Scientist: The target is a bacterial winged helix DNA-binding domain-containing protein: MSNKEDIQFDYKELDDVIHARIRLAIMTILLTRGQTDFKTLKLKTNTTDGNLSTHLRKLENAKYIIVEKSFLNRKPITIYFVSDIGKKAYAIYLKRLEDLVSLNI

The starting minibinder is: SEEEEEEDREFIEEVRRRIKRIIKRIREQLSEAEGELDEEEIEKLQKELELLEMPLELIEEDMEEQQ

Here is the predicted structure of the unmutated complex.
């Protein structure tokens, strides 16, 4: 009887859209700062344009963030913020992670 | 609105406390279970610590900027 199979099942319950370093960071930034533009997200995540764009698309496809195109000083700007669905998913993710580590790895 | 801002602040404070609890529990497991965990379990716990480091830093930096 192996406890490792039980542990592997528990880890599979974590939301894999959120359970990634850069996507977890993006969600955290948006929840703390509110509406945030691409340049700020890139600076705070310390990544490339392409990598950031890919992960933002994954979050948008999951409906965890909302993407709004707007203008600042007559220049187009894209802003991002967390949806209600995304906020709940983030909270659920952390709760499951806490339960997982509390139960004995 | 003022109610929405307070609710957001309370949510982030709860997130901060929960992340700190998770980190504390992982560190306790790594310290107290020395020799009882195999390499796979240790690597998974260390990876979880790395994953949570940036979210905690981001929350704490934002709190400092608002002061």
């Amino acid at each position: 009887m192996s406890n490792k199979e039980d542990i592997q099942f528990d880890y599979k319950e974590l939301d894999d859209v959120i359970h990634a370093r850069i996507r977890l960071a993006i969600m955290t930034i948006l929840l703390t700062r509110g509406q945030t533009d691409f340049k700020t997200l890139k600076l705070k995540t310390n990544t490339t344009d392409g990598n950031l764009s890919t992960h933002l698309r994954k979050l948008e496809n999951a409906k965890y963030i909302i993407v709004e195109k707007s203008f600042l000083n007559r220049k187009p700007i894209t802003i991002y913020f967390v949806s209600d669905i995304g906020k709940k998913a983030y909270a659920i993710y952390l709760k499951r992670l806490e339960d997982l580590v509390s139960l004995n790895i | 609105s003022e109610e929405e801002e307070e609710e957001d602040r309370e949510f982030i404070e709860e997130v901060r406390r929960r992340i700190k609890r998770i980190i504390k529990r992982i560190r306790e497991q790594l310290s107290e279970a020395e020799g009882e965990l195999d390499e796979e379990e240790i690597e998974k716990l260390q990876k979880e610590l790395e994953l949570l480091e940036m979210p905690l830093e981001l929350i704490e930096e934002d709190m400092e900027e608002q002061q």

How does it sit?

Colleague: Two binder helices lie across a largely hydrophobic, helical face. The first runs along target L31, Y90, L94 and V101, forming salt bridges with E98. The second covers target L24, A25, T28 and L97. Every structure and binding effect here is computed, not measured.

Scientist: Could you tell me whether I22->A, E41->K, E50->S and D62->G weaken binding? Binder I22 rests against target L97 and E98, D62 meets T32, and the glutamates contribute little.

Colleague: Yes, the prediction is weaker. Binder A22 loses its partners and G62 only grazes the target. Shortening these side chains probably leaves gaps, though the changes can't be separated.

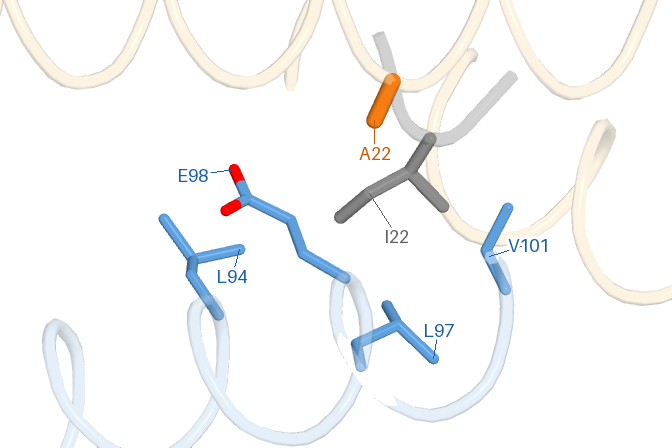
I22->A near target L94, L97, E98 and V101, with the old side chain gray, the new orange and target residues blue. These views use one predicted model apiece and draw its polar contacts as dashes; the text follows the consensus of the predictions, so the two can differ.

Scientist: Are F11->T, E48->R, E50->D and L58->F an upgrade or a downgrade? Binder F11 touches target L31, K87 and A91; E48 meets H19 and L97; L58 meets A25, I29 and K44. E50 is free.

Colleague: A large predicted downgrade, and the pose shifts. Binder T11 disengages, R48 makes only glancing contacts, and F58 keeps just target A25. Lost hydrophobic packing on both helices may explain it.

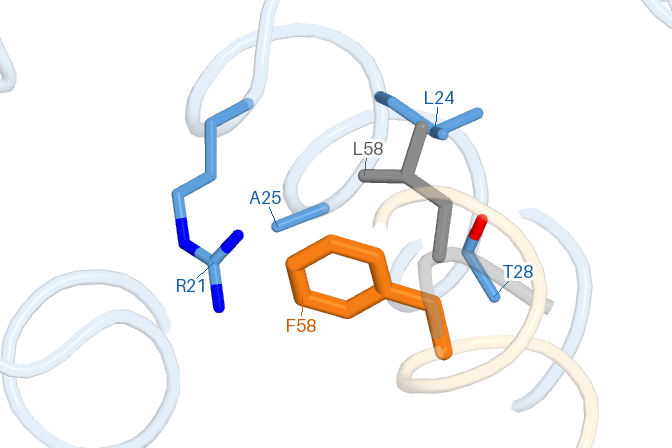
L58->F near target R21, L24, A25 and T28, with the old binder overlaid on the new pose.

Scientist: Good or bad for binding: R25->K and E53->Q? Binder R25 pairs with target E98, touches V101 and hydrogen-bonds to S102. E53 has no partner.

Colleague: Neither, the model predicts. Binder K25 loses the salt bridge but still touches target V101 and S102, while Q53 stays free. That bridge looks dispensable.

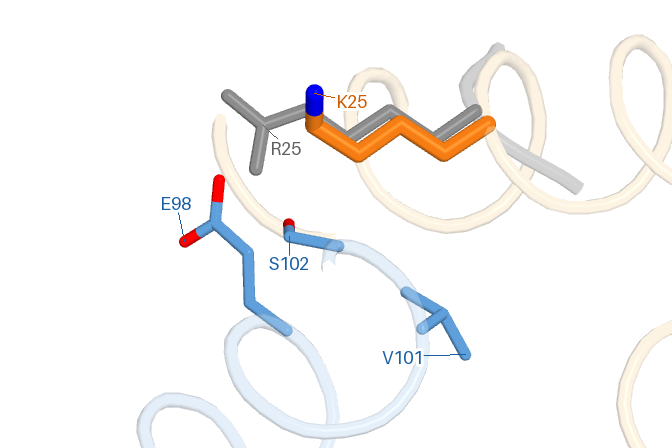
R25->K near target E98, V101 and S102.

Scientist: Do F11->Y, E48->K, E50->Y and I59->V make a weaker binder? Binder F11 sits by target L31 and K87, E48 by H19 and L97, and I59 by T28 and T32. E50 is unengaged.

Colleague: Not weaker, just equivalent in prediction. Binder Y11 keeps target L31 and K87, hydrogen-bonding to the latter's backbone. K48 retains L97, and V59 loosens. Keeping the aromatic ring probably preserves much of the fit.

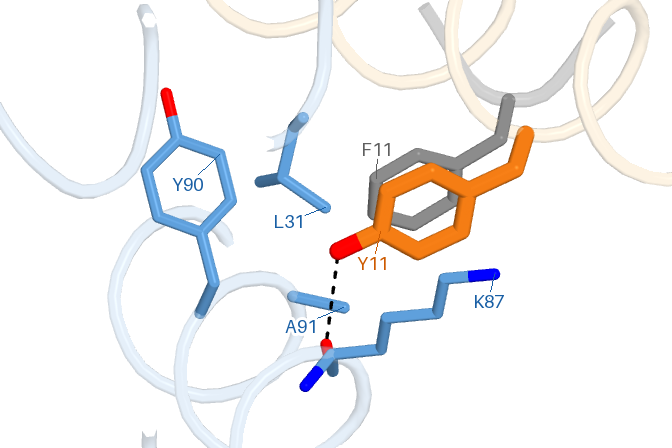
F11->Y near target L31, K87, Y90 and A91.

Scientist: Upgrade or downgrade: I12->F and L51->T? Binder I12 touches target L31 and T32, and L51 touches L24.

Colleague: A steep predicted downgrade. Binder F12 loses target L31, and the smaller, polar T51 only brushes its neighbors. Either could spoil the hydrophobic fit.

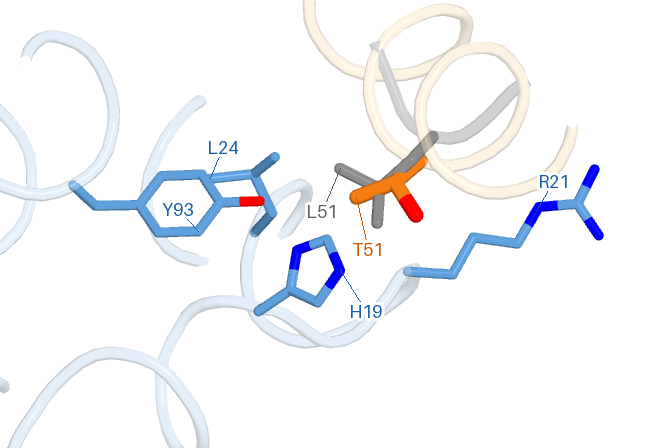
L51->T near target H19, R21, L24 and Y93.

Scientist: Good or bad: D8->N and E48->W? Binder D8 forms a salt bridge with target K87, and E48 hydrogen-bonds to H19 beside L97.

Colleague: Good, by prediction, and both carry forward in the new incumbent. Binder W48 spans target L14, H19, L97, L100 and V101, while N8 hydrogen-bonds to L31's backbone. A broad ring plausibly suits that greasy patch better than a carboxylate, though N8 may contribute.

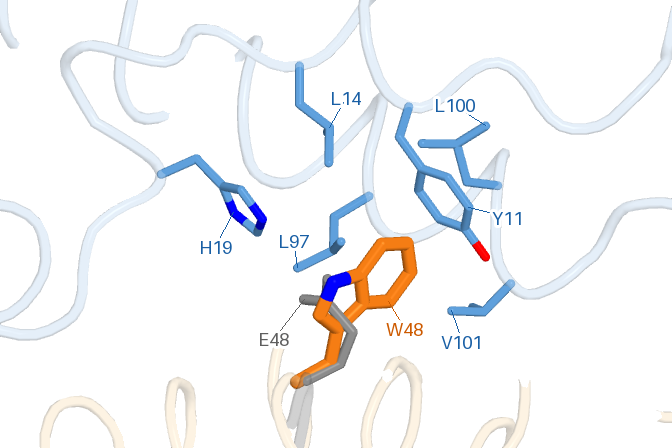
E48->W near target Y11, L14, H19, L97, L100 and V101.

Scientist: I wonder whether R18->W, Q29->Y, L58->M and E61->D weaken it. Binder R18 lies along target L94 and K95, pairing with E98. Q29 meets V101's backbone and I105, L58 touches A25, I29 and K44, and E61 skims K44.

Colleague: Yes, weaker in the model. Binder W18 adds target A91 but trades the salt bridge for a hydrogen bond. Y29 moves to N104, and M58 swaps K44 for T28. The new packing may not repay the lost polar interactions.

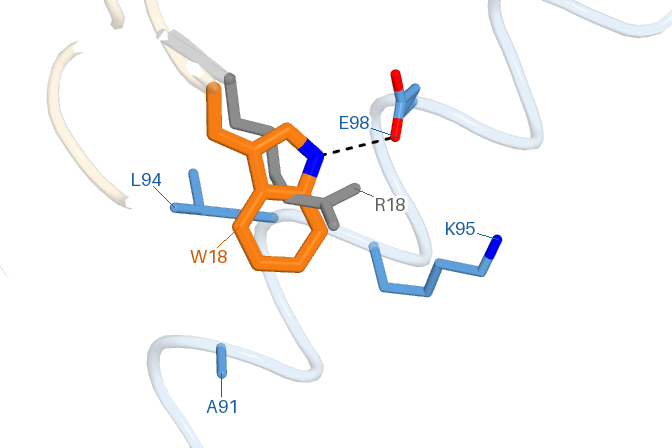
R18->W near target A91, L94, K95 and E98.

Scientist: What about R18->Q, K44->R, L52->F and L58->D: upgrade or downgrade? Binder R18 pairs with target E98, L52 touches L97, and L58 covers A25 and I29. Binder K44 is now free.

Colleague: A large predicted downgrade. Binder F52 and R44 gain contacts, but Q18 loses its salt bridge, and D58 abandons target A25 and I29 while pairing with target K44. A charge probably suits that nonpolar patch poorly.

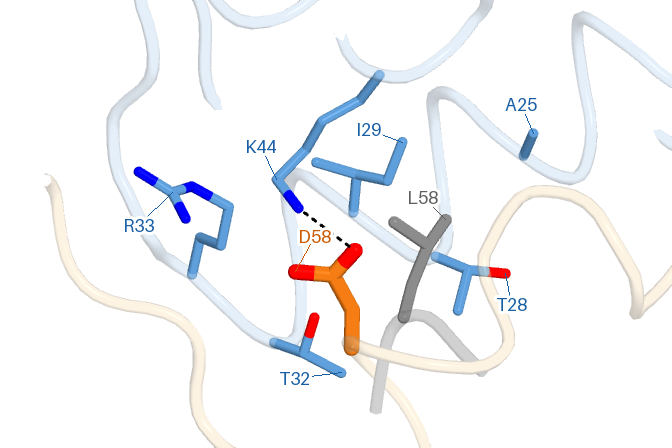
L58->D near target A25, T28, I29, T32, R33 and K44.

Scientist: Good or bad: F11->D, I22->L, E41->M and W48->F? Binder F11 lies against target L31, K87 and A91, I22 against L97, E98 and V101, and E41 against F9. W48 covers the patch around L100.

Colleague: Very bad, the model suggests. Binder D11 disengages, and F48 no longer reaches target L100 or V101. L22 keeps its partners, and M41 moves to N104. Reduced aromatic coverage is the likely cost.

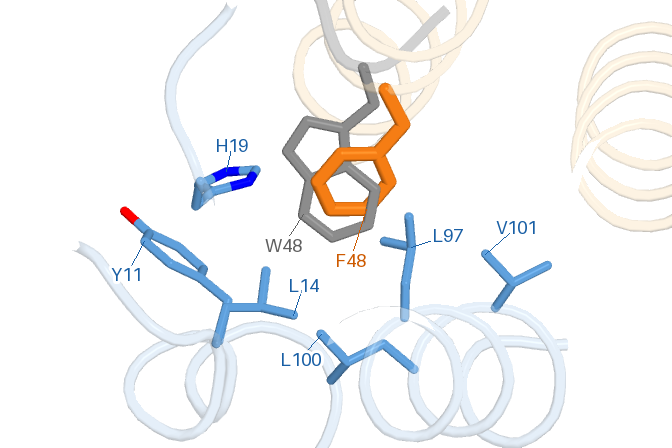
W48->F near target Y11, L14, H19, L97, L100 and V101.

Scientist: Is binding weaker with I19->V, Q29->G, E41->N and M54->I? Binder I19 touches target L94, Q29 meets V101 and I105, E41 meets F9, and M54 meets A25.

Colleague: It's predicted to be equivalent. Binder V19 and N41 keep their partners, I54 adds target R21, and G29 mostly lets go. These positions seem forgiving.

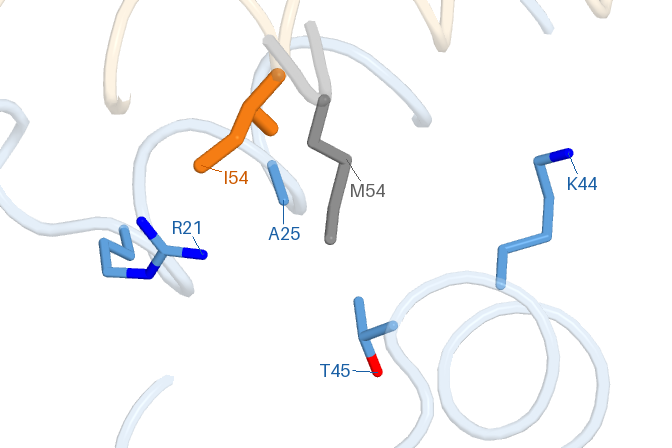
M54->I near target R21, A25, K44 and T45.

Scientist: Upgrade or downgrade: R25->K with K44->R? In the incumbent, binder R25 touches target V101, and binder K44 has no lasting partner.

Colleague: Neither; a predicted sideways move. Binder K25 gains bonds to target E98 and S102, and R44 to Y11. Polar bonds at the rim may gain little over bonds to water.

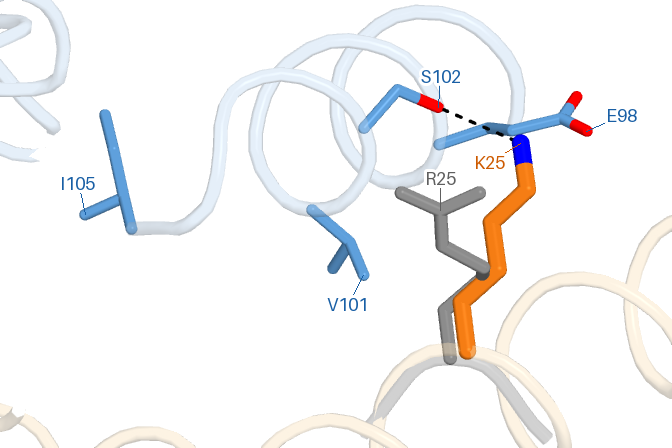
R25->K near target E98, V101, S102 and I105.

Scientist: Good or bad: V15->F, I19->V, E41->N and E61->F? Binder V15 nestles against target Y90 and L94, I19 touches L94, E41 touches F9, and E61 skims K44.

Colleague: Predicted to be very bad. Binder F15 adds target T28, L31 and T32, yet neighboring N8 and F11 lose contacts. V19 and N41 were tolerated earlier, and F61 touches nothing, so I suspect crowding by F15.

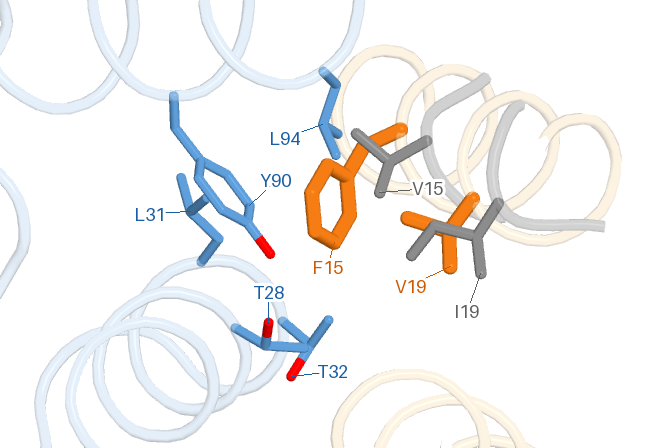
V15->F and I19->V near target T28, L31, T32, Y90 and L94.

Scientist: Would I19->L and M54->K weaken binding? Binder I19 contacts target L94, and M54 contacts A25.

Colleague: No, the prediction is about level. Binder L19 loosens, K54 hydrogen-bonds to target K44's backbone, and binder E50 pairs with target R21. Those gains may offset the lost packing.

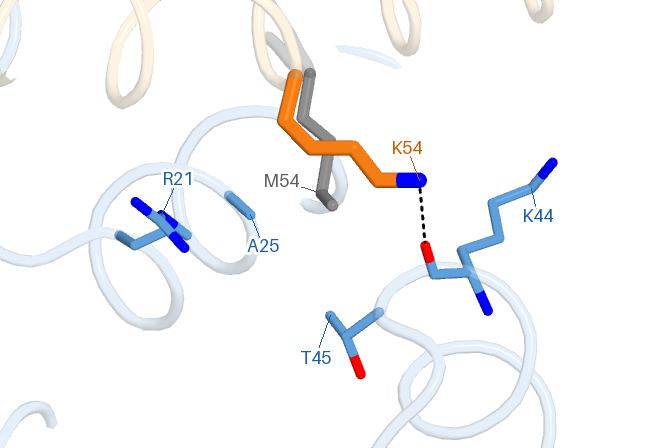
M54->K near target R21, A25, K44 and T45.

Scientist: Are V15->M, K44->R, P55->A and D62->I an upgrade or a downgrade? Binder V15 touches target Y90 and L94, P55 touches L24 and T28, and D62 only T32. Binder K44 is free.

Colleague: A predicted upgrade, and all four enter the incumbent. Binder I62 reaches target I29, T32, R33 and K44, and flexible M15 adds A91. A55 keeps only L24, and R44 stays free. Broader nonpolar packing could explain it, as could removing a proline from a helix; none is isolated.

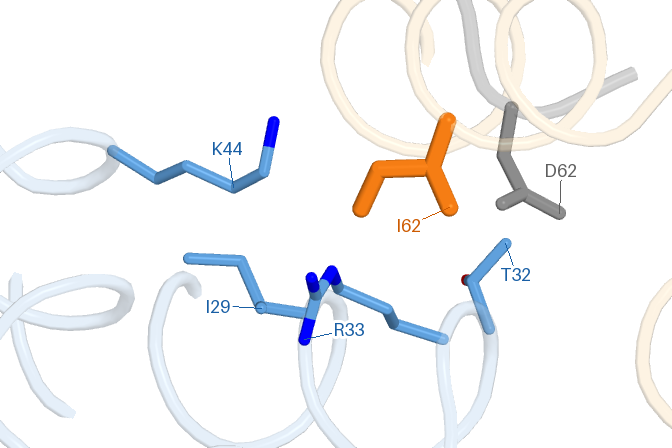
D62->I near target I29, T32, R33 and K44.

Scientist: Good or bad: N8->W, R18->I, I22->Q and Q66->P? Binder N8 now hydrogen-bonds to target K87, R18 pairs with E98, I22 touches L97 and E98, and Q66 grazes T32 and R33.

Colleague: Very bad, as modelled. Binder W8 lies against target L31 and K87, but I18 nearly disengages, P66 touches nothing, and polar Q22 loses L97 despite bonding to L94's backbone. The first helix probably loses its central grip.

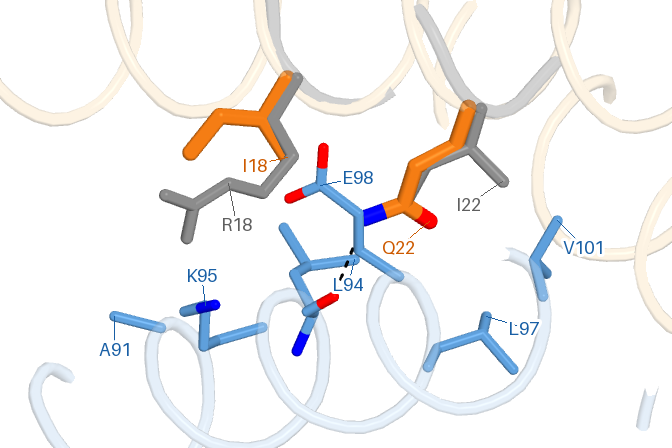
R18->I and I22->Q near target A91, L94, K95, L97, E98 and V101.

Scientist: Do E36->A and L45->F weaken it? Neither binder residue has a lasting target contact.

Colleague: Not weaker, just equivalent in prediction. Binder A36 stays free, and F45 meets target N104, probably too peripheral a contact to matter.

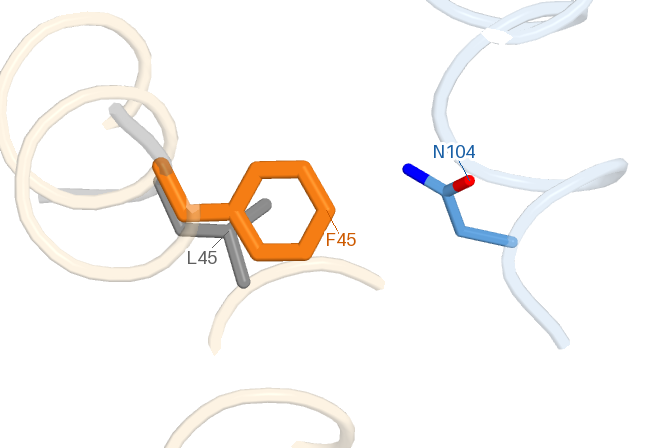
L45->F near target N104.

Scientist: Which design is best overall?

Colleague: The incumbent, with D8->N, V15->M, K44->R, E48->W, P55->A and D62->I. It has a confidently modelled interface and is predicted to bind better than the start: SEEEEEENREFIEEMRRRIKRIIKRIREQLSEAEGELDEEEIERLQKWLELLEMALELIEEIMEEQQ

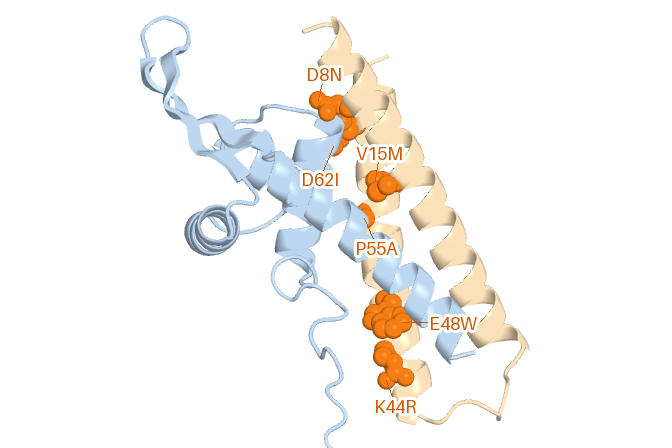
The final complex, target pale blue and binder pale orange, with side chains that differ from the start as orange spheres.

Scientist: So what does this target want?

Colleague: With the caution that changes came in groups, the predictions favor well-fitted hydrophobic side chains on both binder helices. On the first, they favor an aromatic at 11 beside target L31 and K87, methionine or valine at 15 against Y90 and L94, isoleucine at 12 and 22, and arginine at 18 pairing with target E98.

On the second, they favor tryptophan at 48 over target L14, L97, L100 and V101, leucine at 51 and 58, alanine at 55 beside L24, and isoleucine at 62 against I29 and T32. Binder positions 19, 25 and 54 look more permissive.

They argue against small polar residues at binder 11 or 51, alanine or glutamine at 22, aspartate at 58, replacing R18, and phenylalanine at 12, 15 or 58. Extra contacts alone don't ensure better predicted binding.